# Reading an antibody interface on a bacterial excisionase family protein

An arginine at the end of a helix sat in the middle of this site, with both chains of an antibody Fv gathered around it. The target was a bacterial DNA binding protein of the excisionase family. Every complex described here was predicted, and each effect on binding was judged by computation rather than measured.

Target sequence: MSDELEVEPPQPVVNETPYAFSIENAALYTGSSVWEIRDALRRGDLTPSYRGTKIRIKRSELEAWVDAMPNERL

Starting Fv: VH: QVQLQQSGGGSVKPGGSLKLSCSASGFDIRFHSMSWVRQTPEKRLEWVASMFVDGEADYPDTVKGRFTISRDTVKNIVYLQMSSLRSEDTAMYYCVRIKTGSYYWGQGTTVTVSS VL: DVLLTQTPLSLPVSLGEQASISCRSSQSLLLSNGYNSLEWYLQKPGQSPKLLIYKASFRESGVPDRFSGSGSGTDFTLKISRVEAEDLGIYYCFQRFQPPYTFGGGTKLEIK

The two are predicted to dock like this:
């Protein structure tokens, strides 16, 4: 949700999808478990960013990761 | 540009301690899981420690309780503290950066544990 | 623990021949995301190990296309279509499916 400090009538609709996600929200966004997101980070399949001490995952990283999944079991 | 420069090896007697260092350049160690892998004189490779990007560490039972991986994110250094060393710990120790499609291994440092 | 068994232990070849190395896992390495958590490394004499293949079949950047990995589940193969002198050394398979992470015992590729 965007910061409401400067809200005004939107003219183009603001994109409500976050640019970056917490681990929990990345799991929700991708339909994955939190464990799968942590595992991907640990394996180096996802590269984190940080906000202070907290891990964030950029939307572009997460979407590329989903797009790289195979369509069938290997 | 990516380099892992290792130091801190040497010879010790059984029961001794050593602290290995792995100085990283060309990337920020906060963004990558880092591991230690050792190679025995018989050329077997063994994983001995990981520090994951989420700050958690893990170890095989063979070294758990004796080895501790840690890092200094200001100096960009990964450490392996080894205590209660045994002759079986004699090996070449490698520091490894984990990234799919771009793994990187340090040059190795030798640890010898003998009477 | 996941046991990886490599065969053969030693593989003498002539330059230009095909080489094939097998790695068998004591359990499936297929992750829920659909990829196998198996890697292949080459250690040339006097050097650190270098990653060749990850996720069983994907070549690391800079690895020649004469290297190919295949297999799924428990049985994996590394093939070298035309062996060159720079390919000599010890090949290891490695699993990161679950801790403790483990390597195979190695296969030494050497000149006949």

HC and LC mark the antibody's heavy and light chains, each numbered sequentially, and residues with neither label belong to the target. The central arginine was R43. The HC loops also met its neighbor R42 and the stretch running on to Y50, while the first LC loop reached over to M69 and P70. Each mutant was built on the reference, meaning the best design up to that point, and compared with it.

Mutant 1. HC F52Y added a hydroxyl to a CDR-H2 ring that lay against R42. The ranking hardly moved, and the reference stayed. The tyrosine rested on R42 too, although HC D54 lost a salt bridge to R38. Either ring offers a flat face to an arginine, which probably made them interchangeable here.

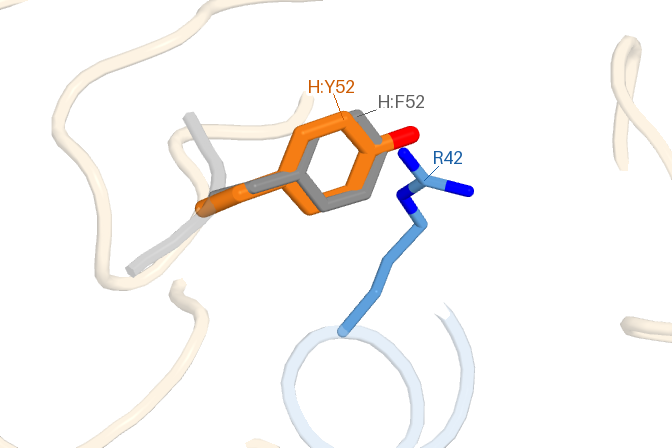
HC F52Y beside target R42, with the old side chain in gray, the new one in orange and the target in blue. The close-ups each come from a single predicted structure, whose polar contacts are dashed; the description keeps to bonds found in a majority of the models.

Mutant 2. HC V53L lengthened a side chain that nestled against L41 and P48, at a position whose backbone hydrogen-bonded to Y50. This mutant ranked worse and was dropped. Its placement on the target was too uncertain to read contacts from, so the cause remained unclear.

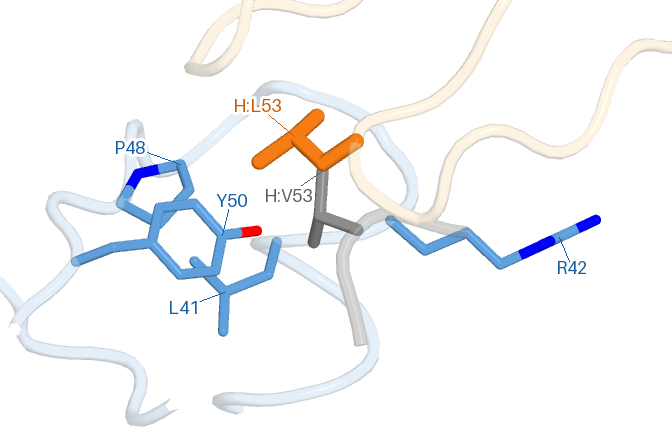
HC V53L with target L41, R42, P48 and Y50.

Mutant 3. LC Y35F removed the hydroxyl from a CDR-L1 tyrosine that hydrogen-bonded to the A68 backbone and leaned on A68, M69, P70 and L74. It ranked better and became the reference. The phenylalanine stayed on A68, M69 and P70 but gave up L74 and the hydrogen bond, and HC D54 let go of R38. Those losses do not explain a gain, though a plain ring may suit this largely nonpolar patch.

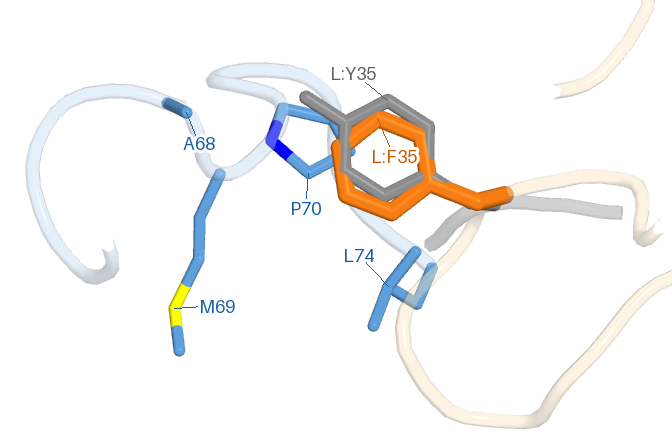
LC Y35F with target A68, M69, P70 and L74.

Mutant 4. HC R30Q + HC F52D replaced an arginine whose backbone bonded to Y50 and the ring covering R42. Together they were expected to hurt, and neither was kept. The prediction found no reliable way to dock this mutant. Losing the ring was a plausible cause, but the two substitutions could not be separated.

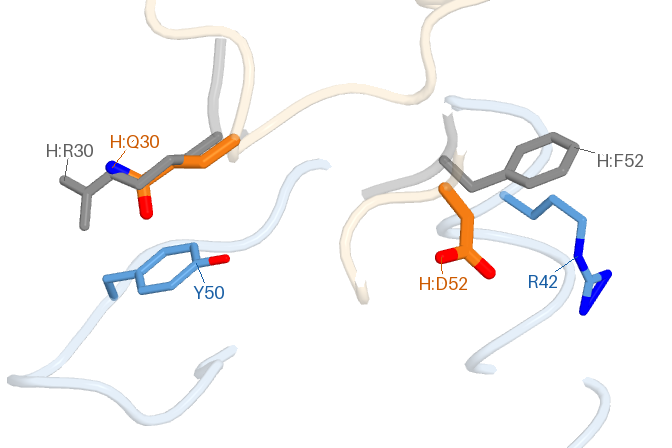
HC R30Q + HC F52D with target R42 and Y50.

Mutant 5. HC F31D put a short, charged side chain in place of a CDR-H1 phenylalanine that rested on Y50. The result was a tie, leaving the reference in place. The aspartate only grazed T47, P48 and Y50, and HC T100 stopped packing against D45. Apparently the ring at this position had contributed little.

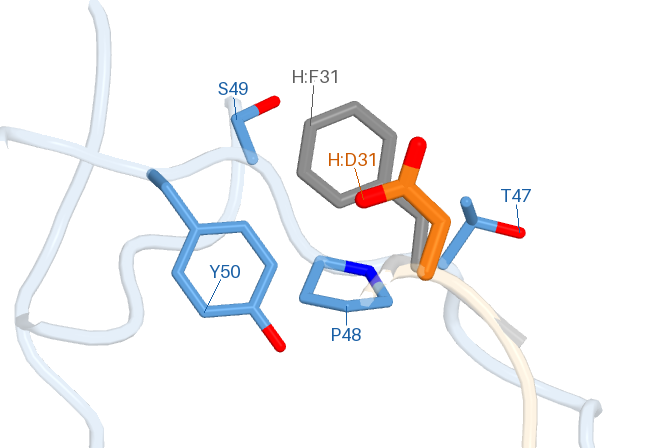
HC F31D with target T47, P48, S49 and Y50.

Mutant 6. HC D54N neutralized the aspartate that formed a salt bridge with R42. It ranked far worse and was discarded. No dependable pose emerged. Asparagine is nearly the same size and shape as aspartate, so the likely loss was the negative charge facing the arginine.

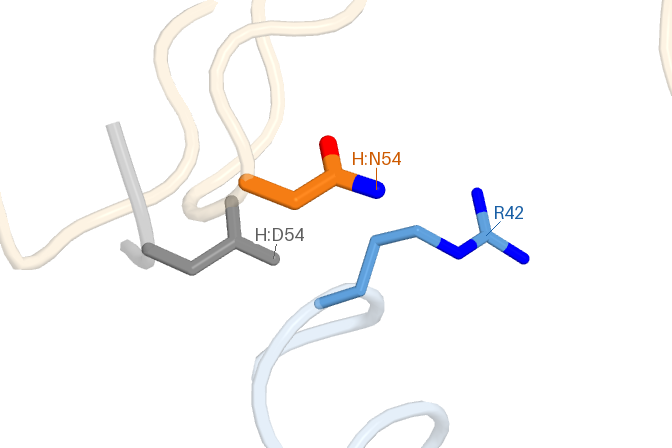
HC D54N with target R42.

Mutant 7. HC S33D swapped out a serine that hydrogen-bonded to the R42 backbone. This substitution was expected to hurt badly, and the reference held. The model could not place the antibody with any certainty. A serine hydroxyl can donate a hydrogen bond to a carbonyl exposed at a helix end, whereas a carboxylate cannot and may be repelled, even with arginines nearby.

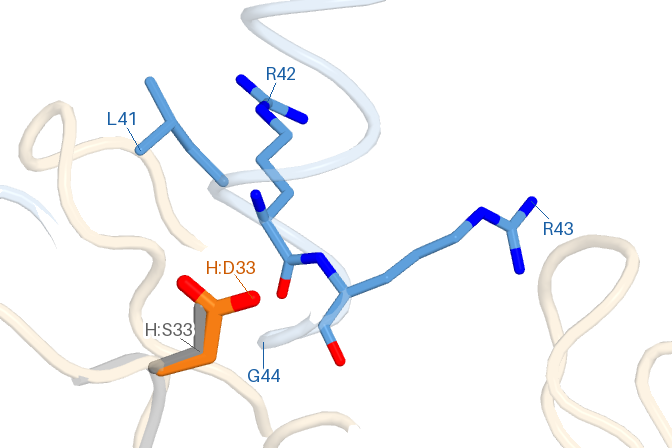
HC S33D laid onto the reference's pose, with target L41, R42, R43 and G44.

Mutant 8. HC V53Y brought a large ring to the valine's spot against L41 and P48. It ranked about level with the reference and was not adopted. The tyrosine kept those contacts and the backbone bond to Y50, and also reached R42 and I55, with no evident benefit. Since tyrosine fitted, size alone could not account for the leucine result.

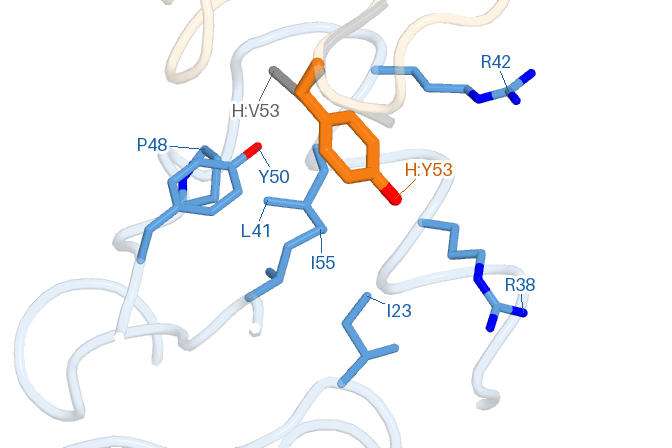
HC V53Y with target I23, R38, L41, R42, P48, Y50 and I55.

Mutant 9. HC F31Q exchanged the phenylalanine on Y50 for a flexible, neutral amide. Expected to help, it took over as the reference. The glutamine lay along T47 and hydrogen-bonded to the P48 backbone, while HC T100 again lost its packing on D45. Glutamine is longer than aspartate and can donate a hydrogen bond, so it probably used a backbone partner that neither the acid nor the ring could.

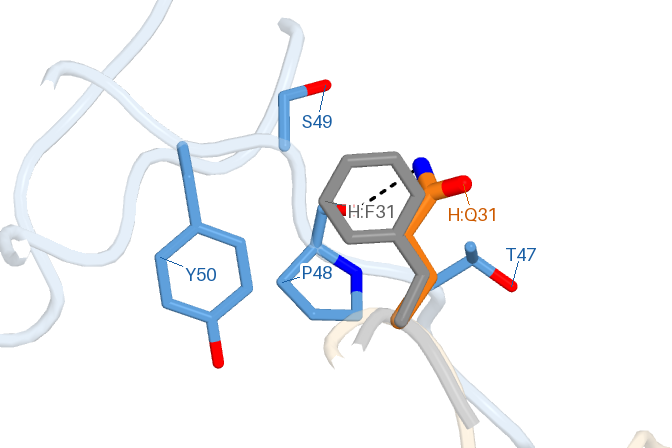
HC F31Q with target T47, P48, S49 and Y50.

Mutant 10. HC T100S took a methyl group from a CDR-H3 threonine that hydrogen-bonded to D45 and, through both backbone and side chain, to G44. There was no real change in rank, so threonine stayed. Serine preserved the bond to D45 and the backbone pairing with G44 but lost the side-chain bond to G44. Elsewhere, HC E56 gained a salt bridge to R42. Either small hydroxyl residue seemed adequate.

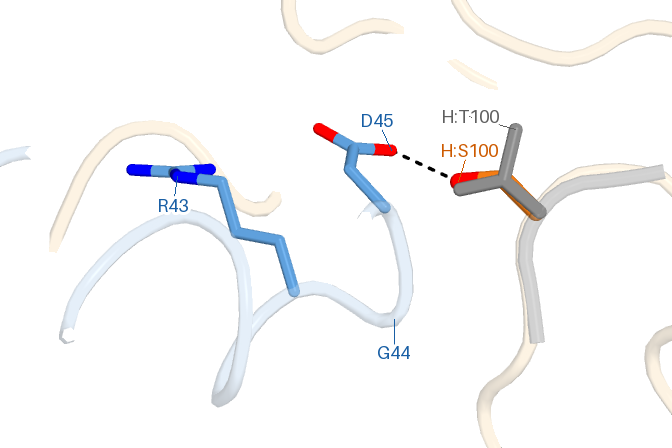
HC T100S with target R43, G44 and D45.

Mutant 11. HC S33G deleted the side chain that bonded to the R42 backbone. The mutant ranked worse and was set aside. Glycine made no lasting contact, and the surrounding interface shifted. HC T100 traded its side-chain bond to G44 for one to the R43 backbone and packed on D45, and LC R96 reached the R42 backbone. Meanwhile HC Q31 slipped off T47 and LC K55 lost its salt bridge to D45. Taken with the aspartate result, this suggested that the serine hydroxyl helped hold the interface in register.

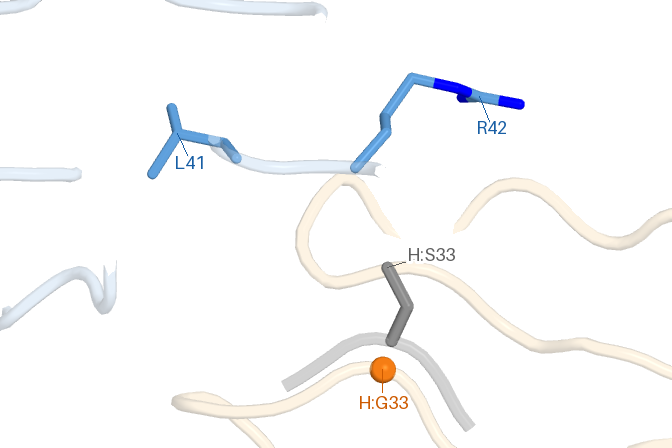
HC S33G with target L41 and R42.

Mutant 12. HC F52M + LC R96S changed the ring on R42 and a CDR-L3 arginine whose backbone bonded to R43. The pair ranked far worse, and neither went forward. Methionine still lay on R42, the new serine hydrogen-bonded to both arginines, and HC S33, HC I98 and HC T100 gained contacts with one or the other. However, HC D54 lost its salt bridge to R42, and HC Q31 its bond to P48. Those losses may have outweighed the gains, though neither substitution could be blamed alone.

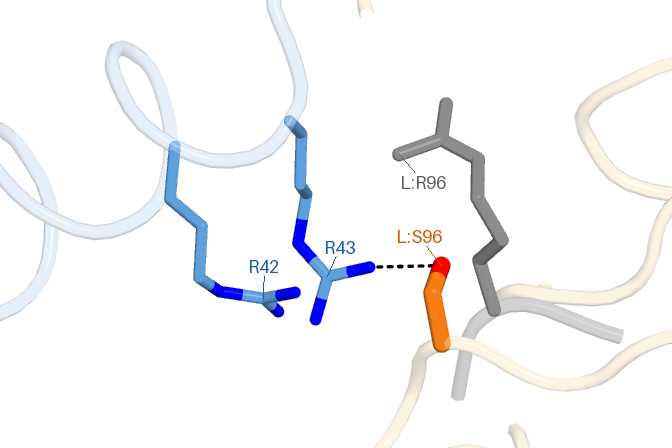
LC R96S with target R42 and R43.

Mutant 13. HC F52D + LC L31V altered the ring on R42 and a leucine that lay against R43. The combination was expected to hurt, so the reference was unchanged. Valine still touched R43, but the aspartate scarcely reached R42, and HC D54 switched its salt bridge from R42 to R38. Every mutant lacking a ring at HC position 52 had now ranked lower, hinting that the ring helped position R42, although each also carried a second substitution.

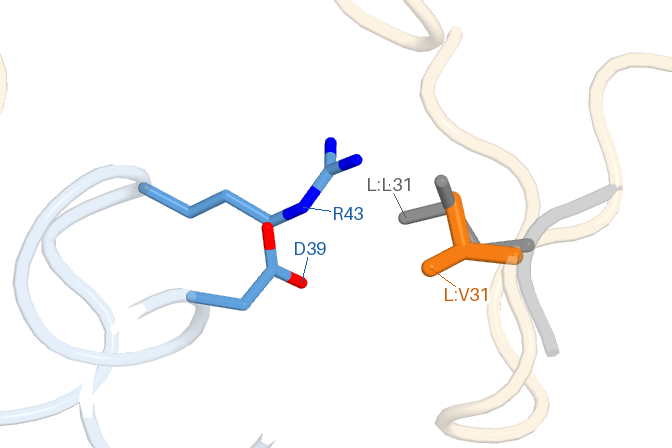
LC L31V with target D39 and R43.

Mutant 14. HC F52Y + HC V53P changed the phenylalanine on R42 and the neighboring valine on L41 and P48. This pair ranked better, and both substitutions entered the reference. Tyrosine covered R42, while proline kept L41 and the backbone bond to Y50 but left P48. The contacts offered no clear explanation. Proline may have stiffened the loop in a useful shape, and HC F52Y alone had been neutral in the starting design, but proline was never tested by itself.

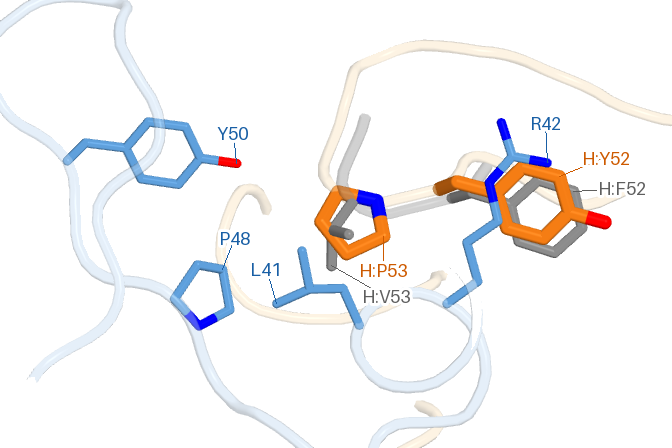
HC F52Y + HC V53P with target L41, R42, P48 and Y50.

Mutant 15. HC S33R + HC I98T replaced the serine bonded to the R42 backbone and a CDR-H3 isoleucine that just brushed R43 and G44. It ranked far worse and was not retained. The prediction gave no trustworthy arrangement of the complex. A bulky positive side chain beside the target's arginines was the natural suspect, in keeping with the other losses at HC position 33, but a role for the threonine could not be excluded.

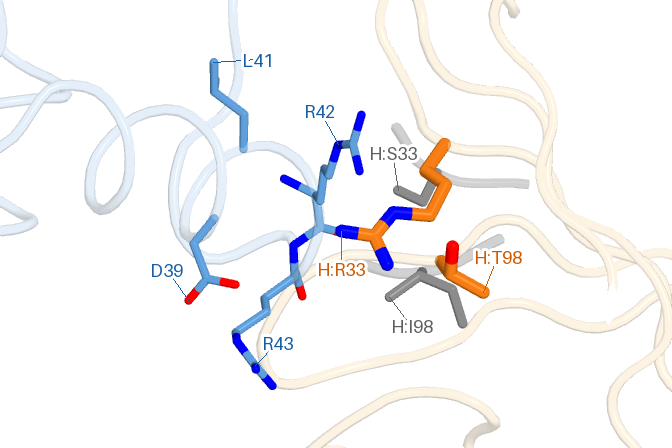
HC S33R + HC I98T laid onto the reference's pose, with target D39, L41, R42 and R43.

The best design overall was mutant 14, carrying LC Y35F + HC F31Q + HC F52Y + HC V53P. It ranked far better than the starting antibody, with moderate confidence in its predicted interface.

Final Fv: VH: QVQLQQSGGGSVKPGGSLKLSCSASGFDIRQHSMSWVRQTPEKRLEWVASMYPDGEADYPDTVKGRFTISRDTVKNIVYLQMSSLRSEDTAMYYCVRIKTGSYYWGQGTTVTVSS VL: DVLLTQTPLSLPVSLGEQASISCRSSQSLLLSNGFNSLEWYLQKPGQSPKLLIYKASFRESGVPDRFSGSGSGTDFTLKISRVEAEDLGIYYCFQRFQPPYTFGGGTKLEIK

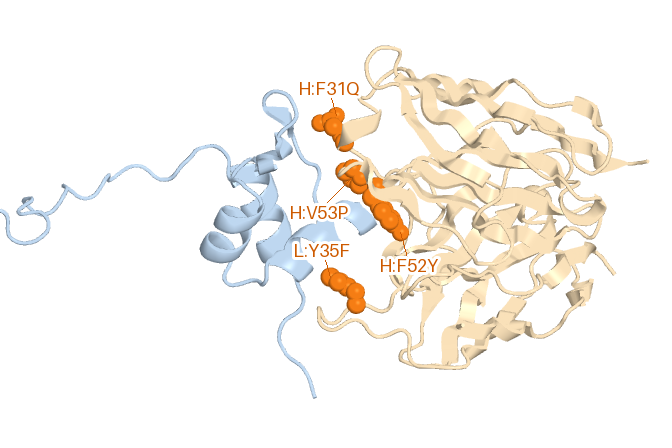
The final complex, with the target in pale blue, the antibody in pale orange and the side chains that differ from the start as orange spheres.

For this target, the predictions favored surrounding R42 with an acid at HC position 54, a serine at HC 33 for its backbone, and probably an aromatic ring at HC 52. R43 was held by LC L31, LC S37 and the backbone of LC R96 and LC F97, positions that were never varied alone. Along the following loop, the models favored a small hydroxyl residue at HC 100 for G44 and D45, and a glutamine at HC 31 for T47 and the P48 backbone, while LC K55 paired with D45. For the nonpolar patches, they favored phenylalanine at LC 35 against M69 and P70, and proline at HC 53 against L41 when combined with HC Y52.

The predictions argued against neutralizing HC D54, putting charge or glycine at HC 33, placing leucine at HC 53 and, more tentatively, removing the ring at HC 52. Extra contacts alone did not raise the rank, and every mutant seen to lose the salt bridge between HC D54 and R42 ranked worse.